The surface this nanobody covers on its target, a DUF2726 domain-containing protein from Alphaproteobacteria, consists largely of loops, flanked by helices and strands. It presents exposed backbone groups and nonpolar side chains interspersed with charged ones.

Target sequence: MNKSETRVFAALERAVSEESPRWRVMAQVSLGEILASPNEEAYRAINSKRVDFLLIDEAGMPLHAIEYQGAGHHQGSAAARDAVKREALRRAEIGYIEVMPGDTPSELKGLITKLVAKQKNGSILPA

Starting nanobody: QVQLQESGGGLVQPGGSLRLSCAASGTIYRIPRMGWYRQAPGKERELVASILASGKQFYAESVEGRFTISRDNVKNTLYLQMNSLKPEDTAMYYCRDLSQRSWGQGTQVTVSS

Numbering runs sequentially along each chain and does not follow an antibody scheme. All structures and binding effects described here are computed predictions, not measurements. Each variant is made from the current lead, the best design so far, which at first is the starting nanobody.

## Variant 1: S50→D

Binder S50, in CDR2, rests against target A59 and hydrogen-bonds to its backbone. Aspartate here is predicted to diminish binding sharply. No reliable pose emerges, but a likely problem is that a carboxylate cannot donate a hydrogen bond and is costly to bury.

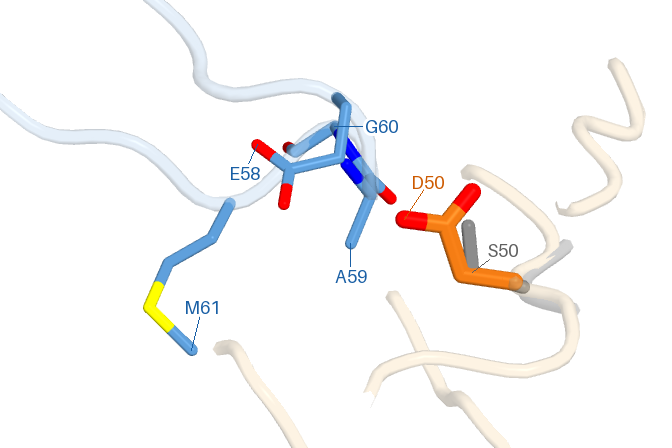
S50→D laid onto the earlier pose, with the old side chain gray, the new one orange, and target E58, A59, G60 and M61 blue. Throughout, dashed lines are the polar contacts of just the one model drawn; the description keeps to bonds found in a majority of the models.

## Variant 2: F58→Y + R96→F

Binder F58 lies on target A59 and G60, while binder R96 meets target M61. The pair is strongly disfavored by the calculation, which cannot place the nanobody with confidence. Either the added hydroxyl or the new ring may fit poorly against this loop.

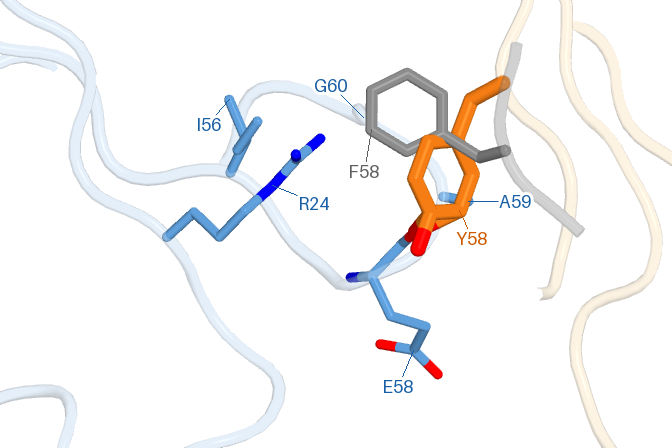
F58→Y beside target R24, I56, A59 and G60.

## Variant 3: S50→G + R96→E

These replacements alter the serine bonded to target A59 and the arginine touching target M61. Together they are expected to reduce affinity greatly. The pose is uncertain, and the lost hydroxyl, the reversed charge or both could be responsible.

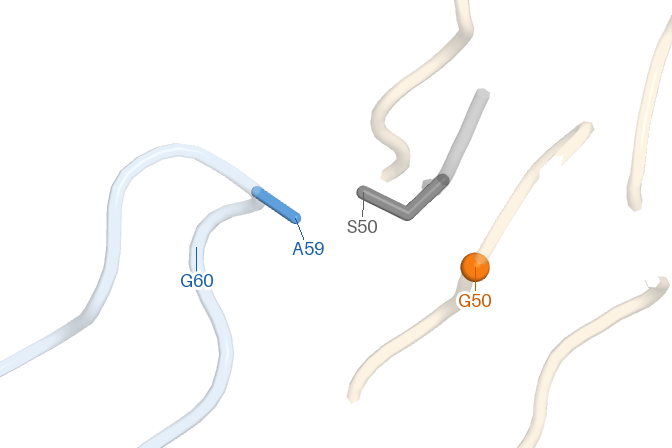
S50→G beside target A59 and G60.

## Variant 4: S99→K

In CDR3, binder S99 sits against target A36. The lysine variant is predicted to bind far more weakly. It has no dependable pose; perhaps a long, charged chain is hard to accommodate where serine fits.

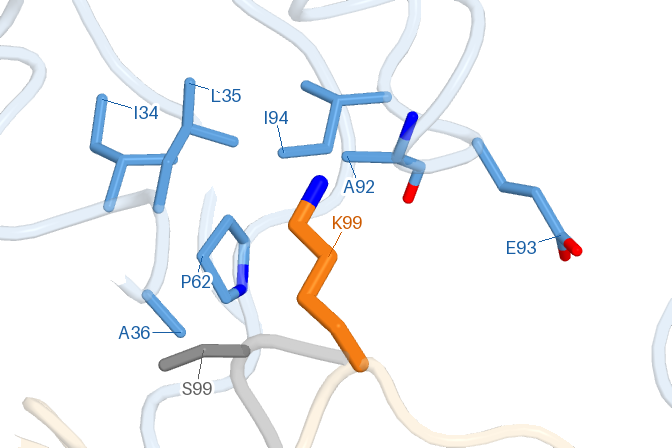
S99→K laid onto the earlier pose, near target L35, A36 and E93.

## Variant 5: I28→S + Y29→G

In CDR1, binder I28 grazes target A36 through P38. Binder Y29 pairs its backbone with target S37 and P38 and covers P38, N39, E40 and Y43. Shrinking both is predicted to be very damaging. No clear pose remains, plausibly because packing surface disappears and glycine loosens the paired backbone.

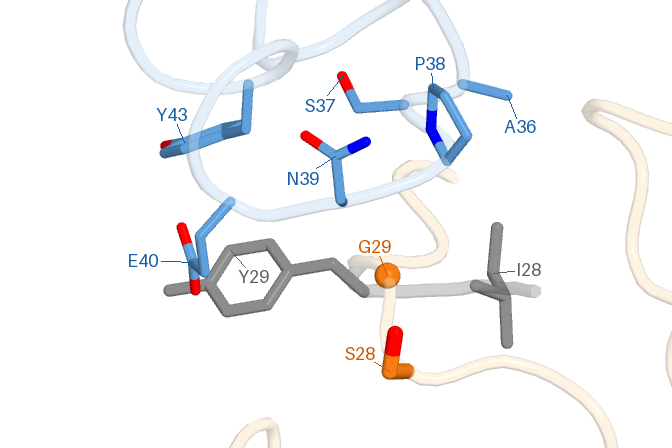
I28→S + Y29→G along target A36 through E40 and Y43.

## Variant 6: R30→N + S50→L

Binder R30 hydrogen-bonds to the target backbone at G32 and S37 and leans on target Y43; binder S50 bonds to target A59. The calculation heavily disfavors this variant and leaves its placement unresolved. Asparagine may lack the necessary reach, and leucine cannot reproduce the serine's hydrogen bond.

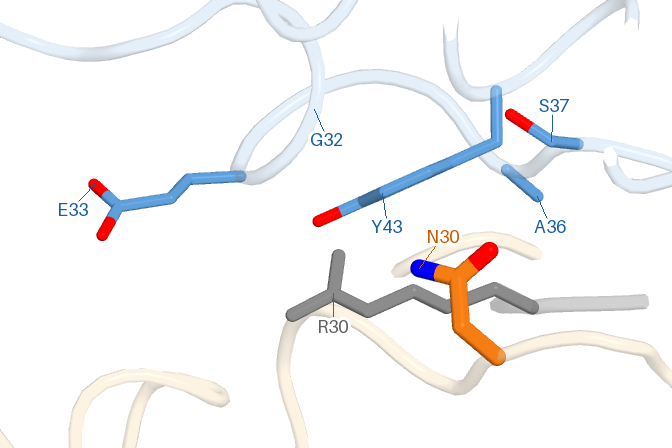
R30→N near target G32, S37 and Y43.

## Variant 7: T27→V + R101→Q

Binder T27 touches target P38. Binder R101 lies against target M61 and E93 and bonds to the target backbone at P62, A92 and E93. A large loss of affinity is expected. With no trustworthy pose, one can only suggest that glutamine fails to bridge the groups that arginine reaches.

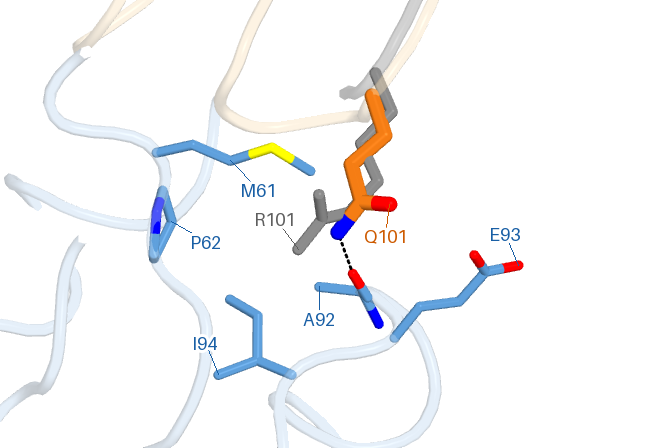
R101→Q near target M61, P62, A92 and E93.

## Variant 8: R30→Y + S99→T

The binder's R30 engages target G32, S37 and Y43, and its S99 contacts target A36. Much weaker binding is predicted for this pair. The complex is poorly defined, so crowding by the ring or the branched threonine remains a conjecture.

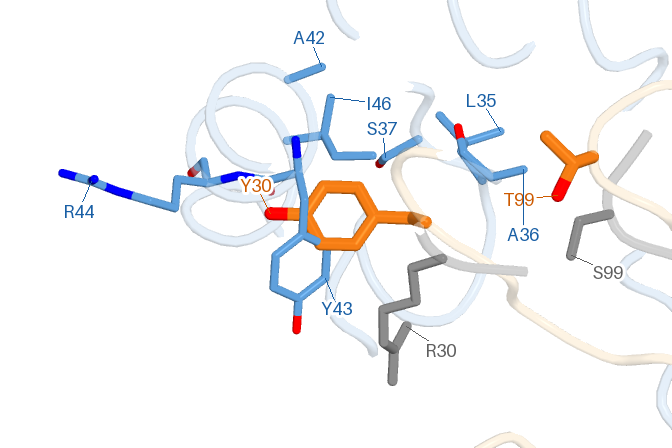
R30→Y + S99→T laid onto the earlier pose, near target A36, S37 and Y43.

## Variant 9: T27→L + P32→S + R101→L

Binder P32 rests on target E33, L35 and A36, binder T27 on target P38, and binder R101 on the target patch around P62 and E93. The combination is predicted to diminish binding severely. No convincing pose results. Losing the arginine's hydrogen bonds is a plausible cause, although the effects cannot be separated.

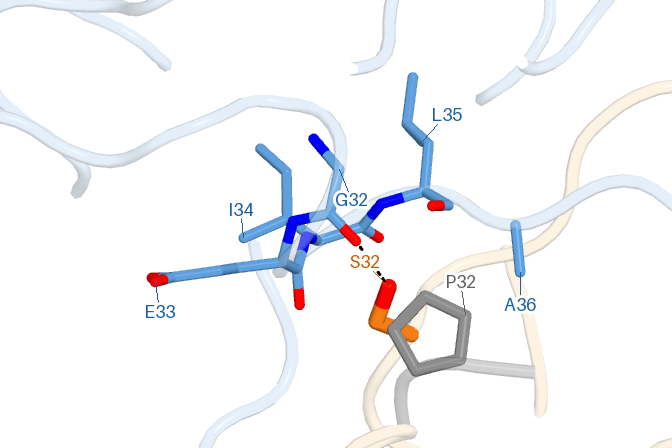
P32→S beside target G32 through A36.

## Variant 10: I31→L + L52→F

Binder I31 only brushes target A36, and binder L52 has no consistent partner. These replacements are expected to enhance affinity, and the variant becomes the current lead. Binder L31 remains peripheral, whereas F52 now reaches target G60. The larger ring probably adds useful packing, though neither change is tested alone.

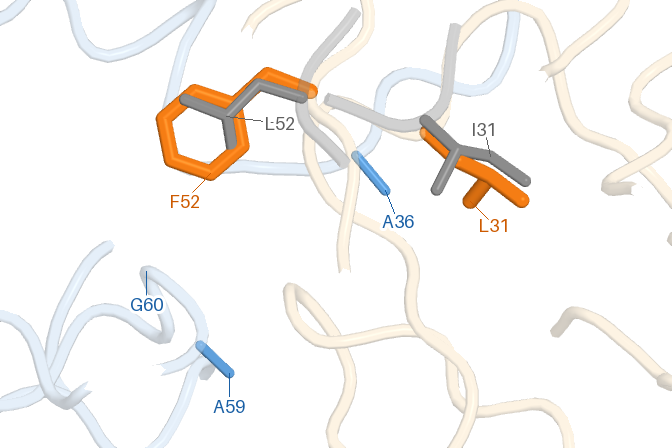
I31→L + L52→F with target A36, A59 and G60.

## Variant 11: K56→R

Binder K56, in CDR2, makes no lasting contact with the target. Arginine is predicted to be highly damaging and is not kept. Binder R56 and F52 gain contact with target M26, but the backbone bonds from binder Y29 to target P38 and from binder R30 to target S37 disappear, as does binder R33's bond to target G60. The local gain may come at the expense of CDR1's fit.

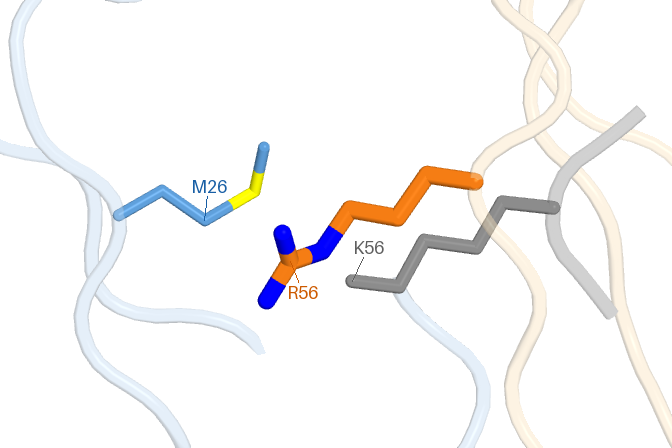
K56→R beside target M26.

## Variant 12: P32→G

In the current lead, binder P32 presses on target E33 through A36. Glycine is predicted to boost binding, and it is carried forward. The nanobody shifts, leaving the glycine barely in contact, while binder R33 forms backbone-to-backbone hydrogen bonds with target E33 and I34. Removing the proline ring probably frees the chain to make this pairing, outweighing some lost packing on target E58 and A59.

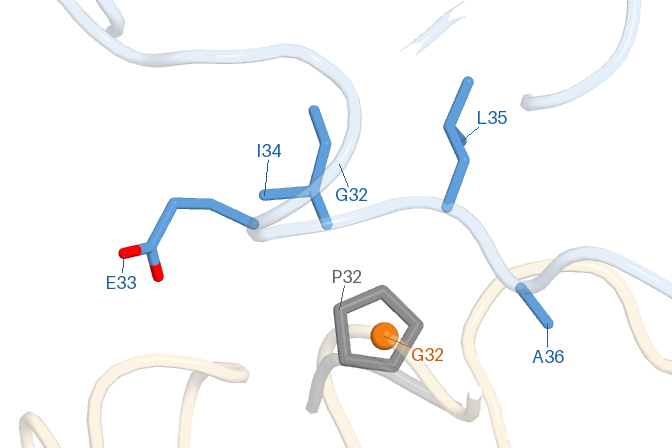
Binder P32→G beside target G32 through A36.

## Variant 13: Y29→H + R30→P + F52→L

Binder Y29 and R30 both pair with the backbone of target S37 and touch target Y43; binder F52 now lies on target M26, E33 and I34. This variant is predicted to bind much more weakly, and it yields no secure pose. Proline lacks the amide hydrogen that backbone pairing may need, and the other replacements could reduce packing.

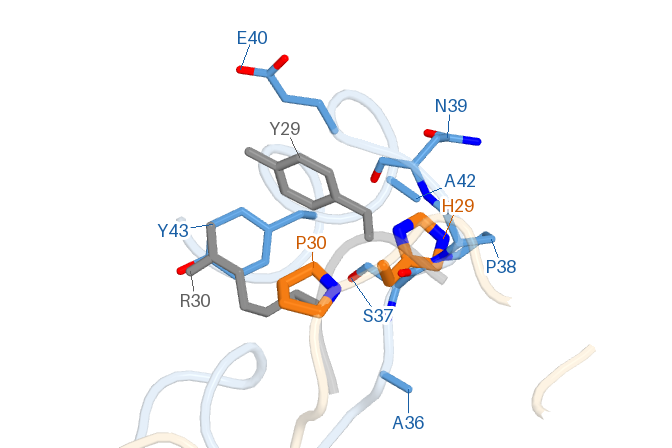
Y29→H + R30→P laid onto the earlier pose, near target S37 through E40 and Y43.

## Variant 14: I28→M + R33→F + K56→R

Binder I28 skims target A36 through P38, and binder K56 skims target M26. Besides its backbone pairing, binder R33 contacts target I34, M61 and P62 and bonds to target G60. The set is favored by the calculation and becomes the current lead.

Binder M28 settles onto target A36 through P38. Binder F33 gives up the G60 bond but keeps the pairing and the nonpolar neighbors, which plausibly suit a phenyl ring. Binder R56 meets target M26, close to the like charge of target R24. Since K56→R was disfavored alone, either the altered context accommodates it or the other replacements outweigh its cost.

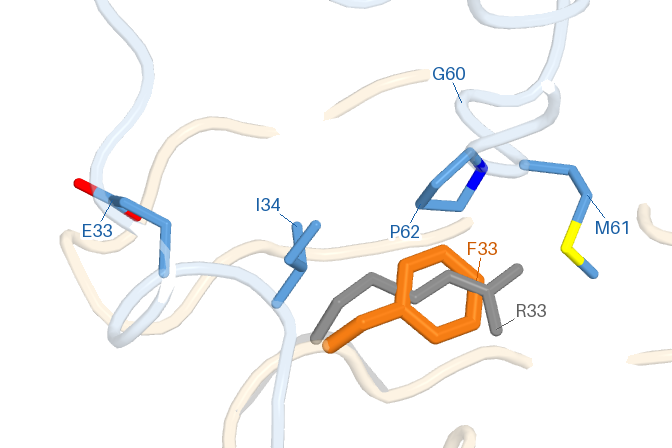
R33→F among target E33, I34, G60, M61 and P62.

## Variant 15: Y29→F + A53→Y + R56→L

Binder Y29 lies across target N39, E40 and Y43, binder A53 bonds through its backbone to target E33, and binder R56 touches target M26. The replacements are predicted to be tolerated, with essentially no change, so the current lead stays. Binder F29 and Y53 preserve the earlier contacts, while L56 scarcely reaches target M26. The hydroxyl of binder Y29 therefore appears dispensable.

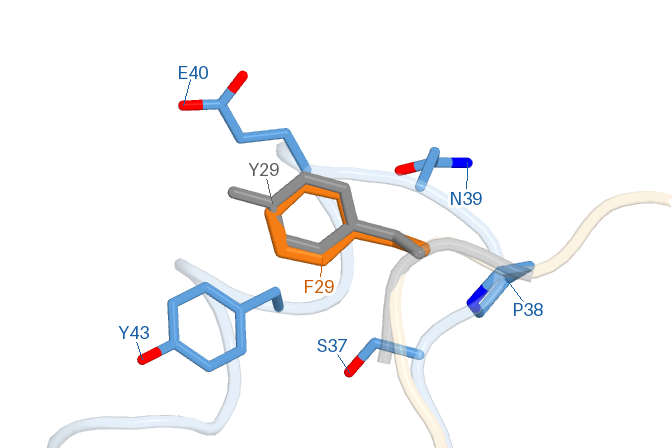
Y29→F against target S37 through E40 and Y43.

## Variant 16: R30→K + S99→R

Binder R30 holds target S37 and Y43, while binder S99 now only grazes target A36. This pair is expected to reduce affinity and is set aside. In a shifted pose, binder R99 bonds to the backbone of target G32 and lies along target E33 through A36. However, binder K30 has no stable contact and M28 loses its packing, suggesting that the new arginine competes with CDR1 for this stretch.

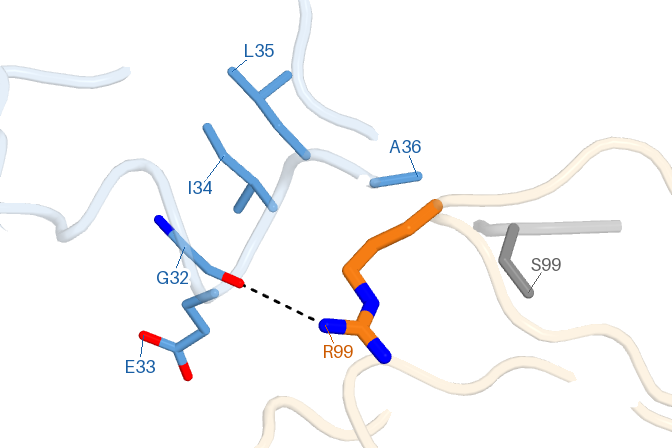
S99→R near target G32 through A36, with the old binder laid onto the new pose.

## Variant 17: F33→I + S54→N

Binder F33 sits among target I34, M61 and P62, and binder S54 bonds to target E33 through both backbone and side chain. The variant is predicted to bind more weakly and is not retained. Binder I33 loses target M61 and the pairing with target E33, while binder N54 keeps a side-chain bond but loses the backbone one. Isoleucine may fill the nonpolar patch less well, though either replacement could contribute.

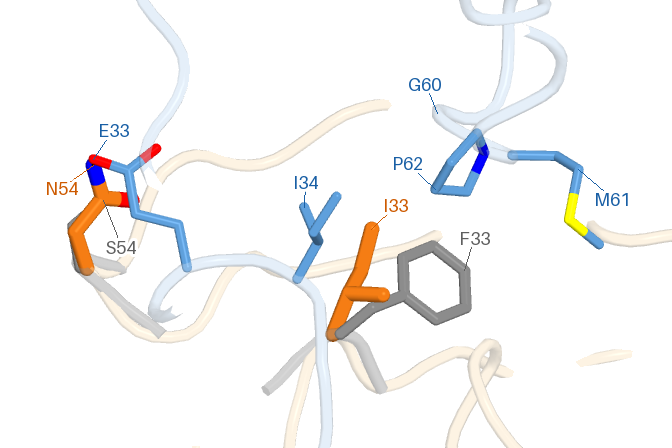
F33→I + S54→N near target E33, I34, M61 and P62.

## The resulting design

The best design is variant 14, which carries I28→M + I31→L + P32→G + R33→F + L52→F + K56→R. It is predicted to bind far more tightly than the starting nanobody, through a confidently modelled interface.

Final sequence: QVQLQESGGGLVQPGGSLRLSCAASGTMYRLGFMGWYRQAPGKERELVASIFASGRQFYAESVEGRFTISRDNVKNTLYLQMNSLKPEDTAMYYCRDLSQRSWGQGTQVTVSS

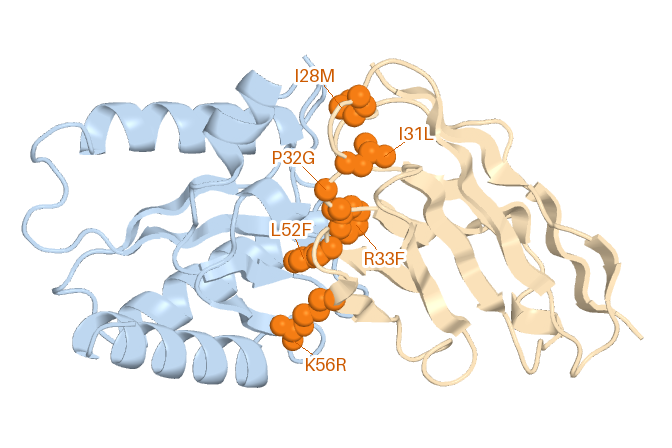
The final complex, with the target pale blue, the binder pale orange, and side chains that differ from the start as orange spheres.

The predictions favor a binder whose CDR1 backbone pairs with the target: positions 29 and 30 with the target's S37–P38 segment, and position 33 with target E33 and I34, apparently helped by glycine at binder position 32. Around these bonds they favor broad packing, with methionine at binder position 28 and aromatic rings at 29, 33, 52 and 58 covering target residues such as Y43, I34, M61 and M26. Small polar side chains suit binder positions 50 and 54, which bond to target A59 and E33. Arginine is retained at binder positions 30, against target Y43, and 101, in a salt bridge with target E93.

The calculations argue against aspartate at binder position 50, long basic side chains at 99, and combinations that replace R30 or R101. They also disfavor new contacts gained at the cost of CDR1's backbone pairing.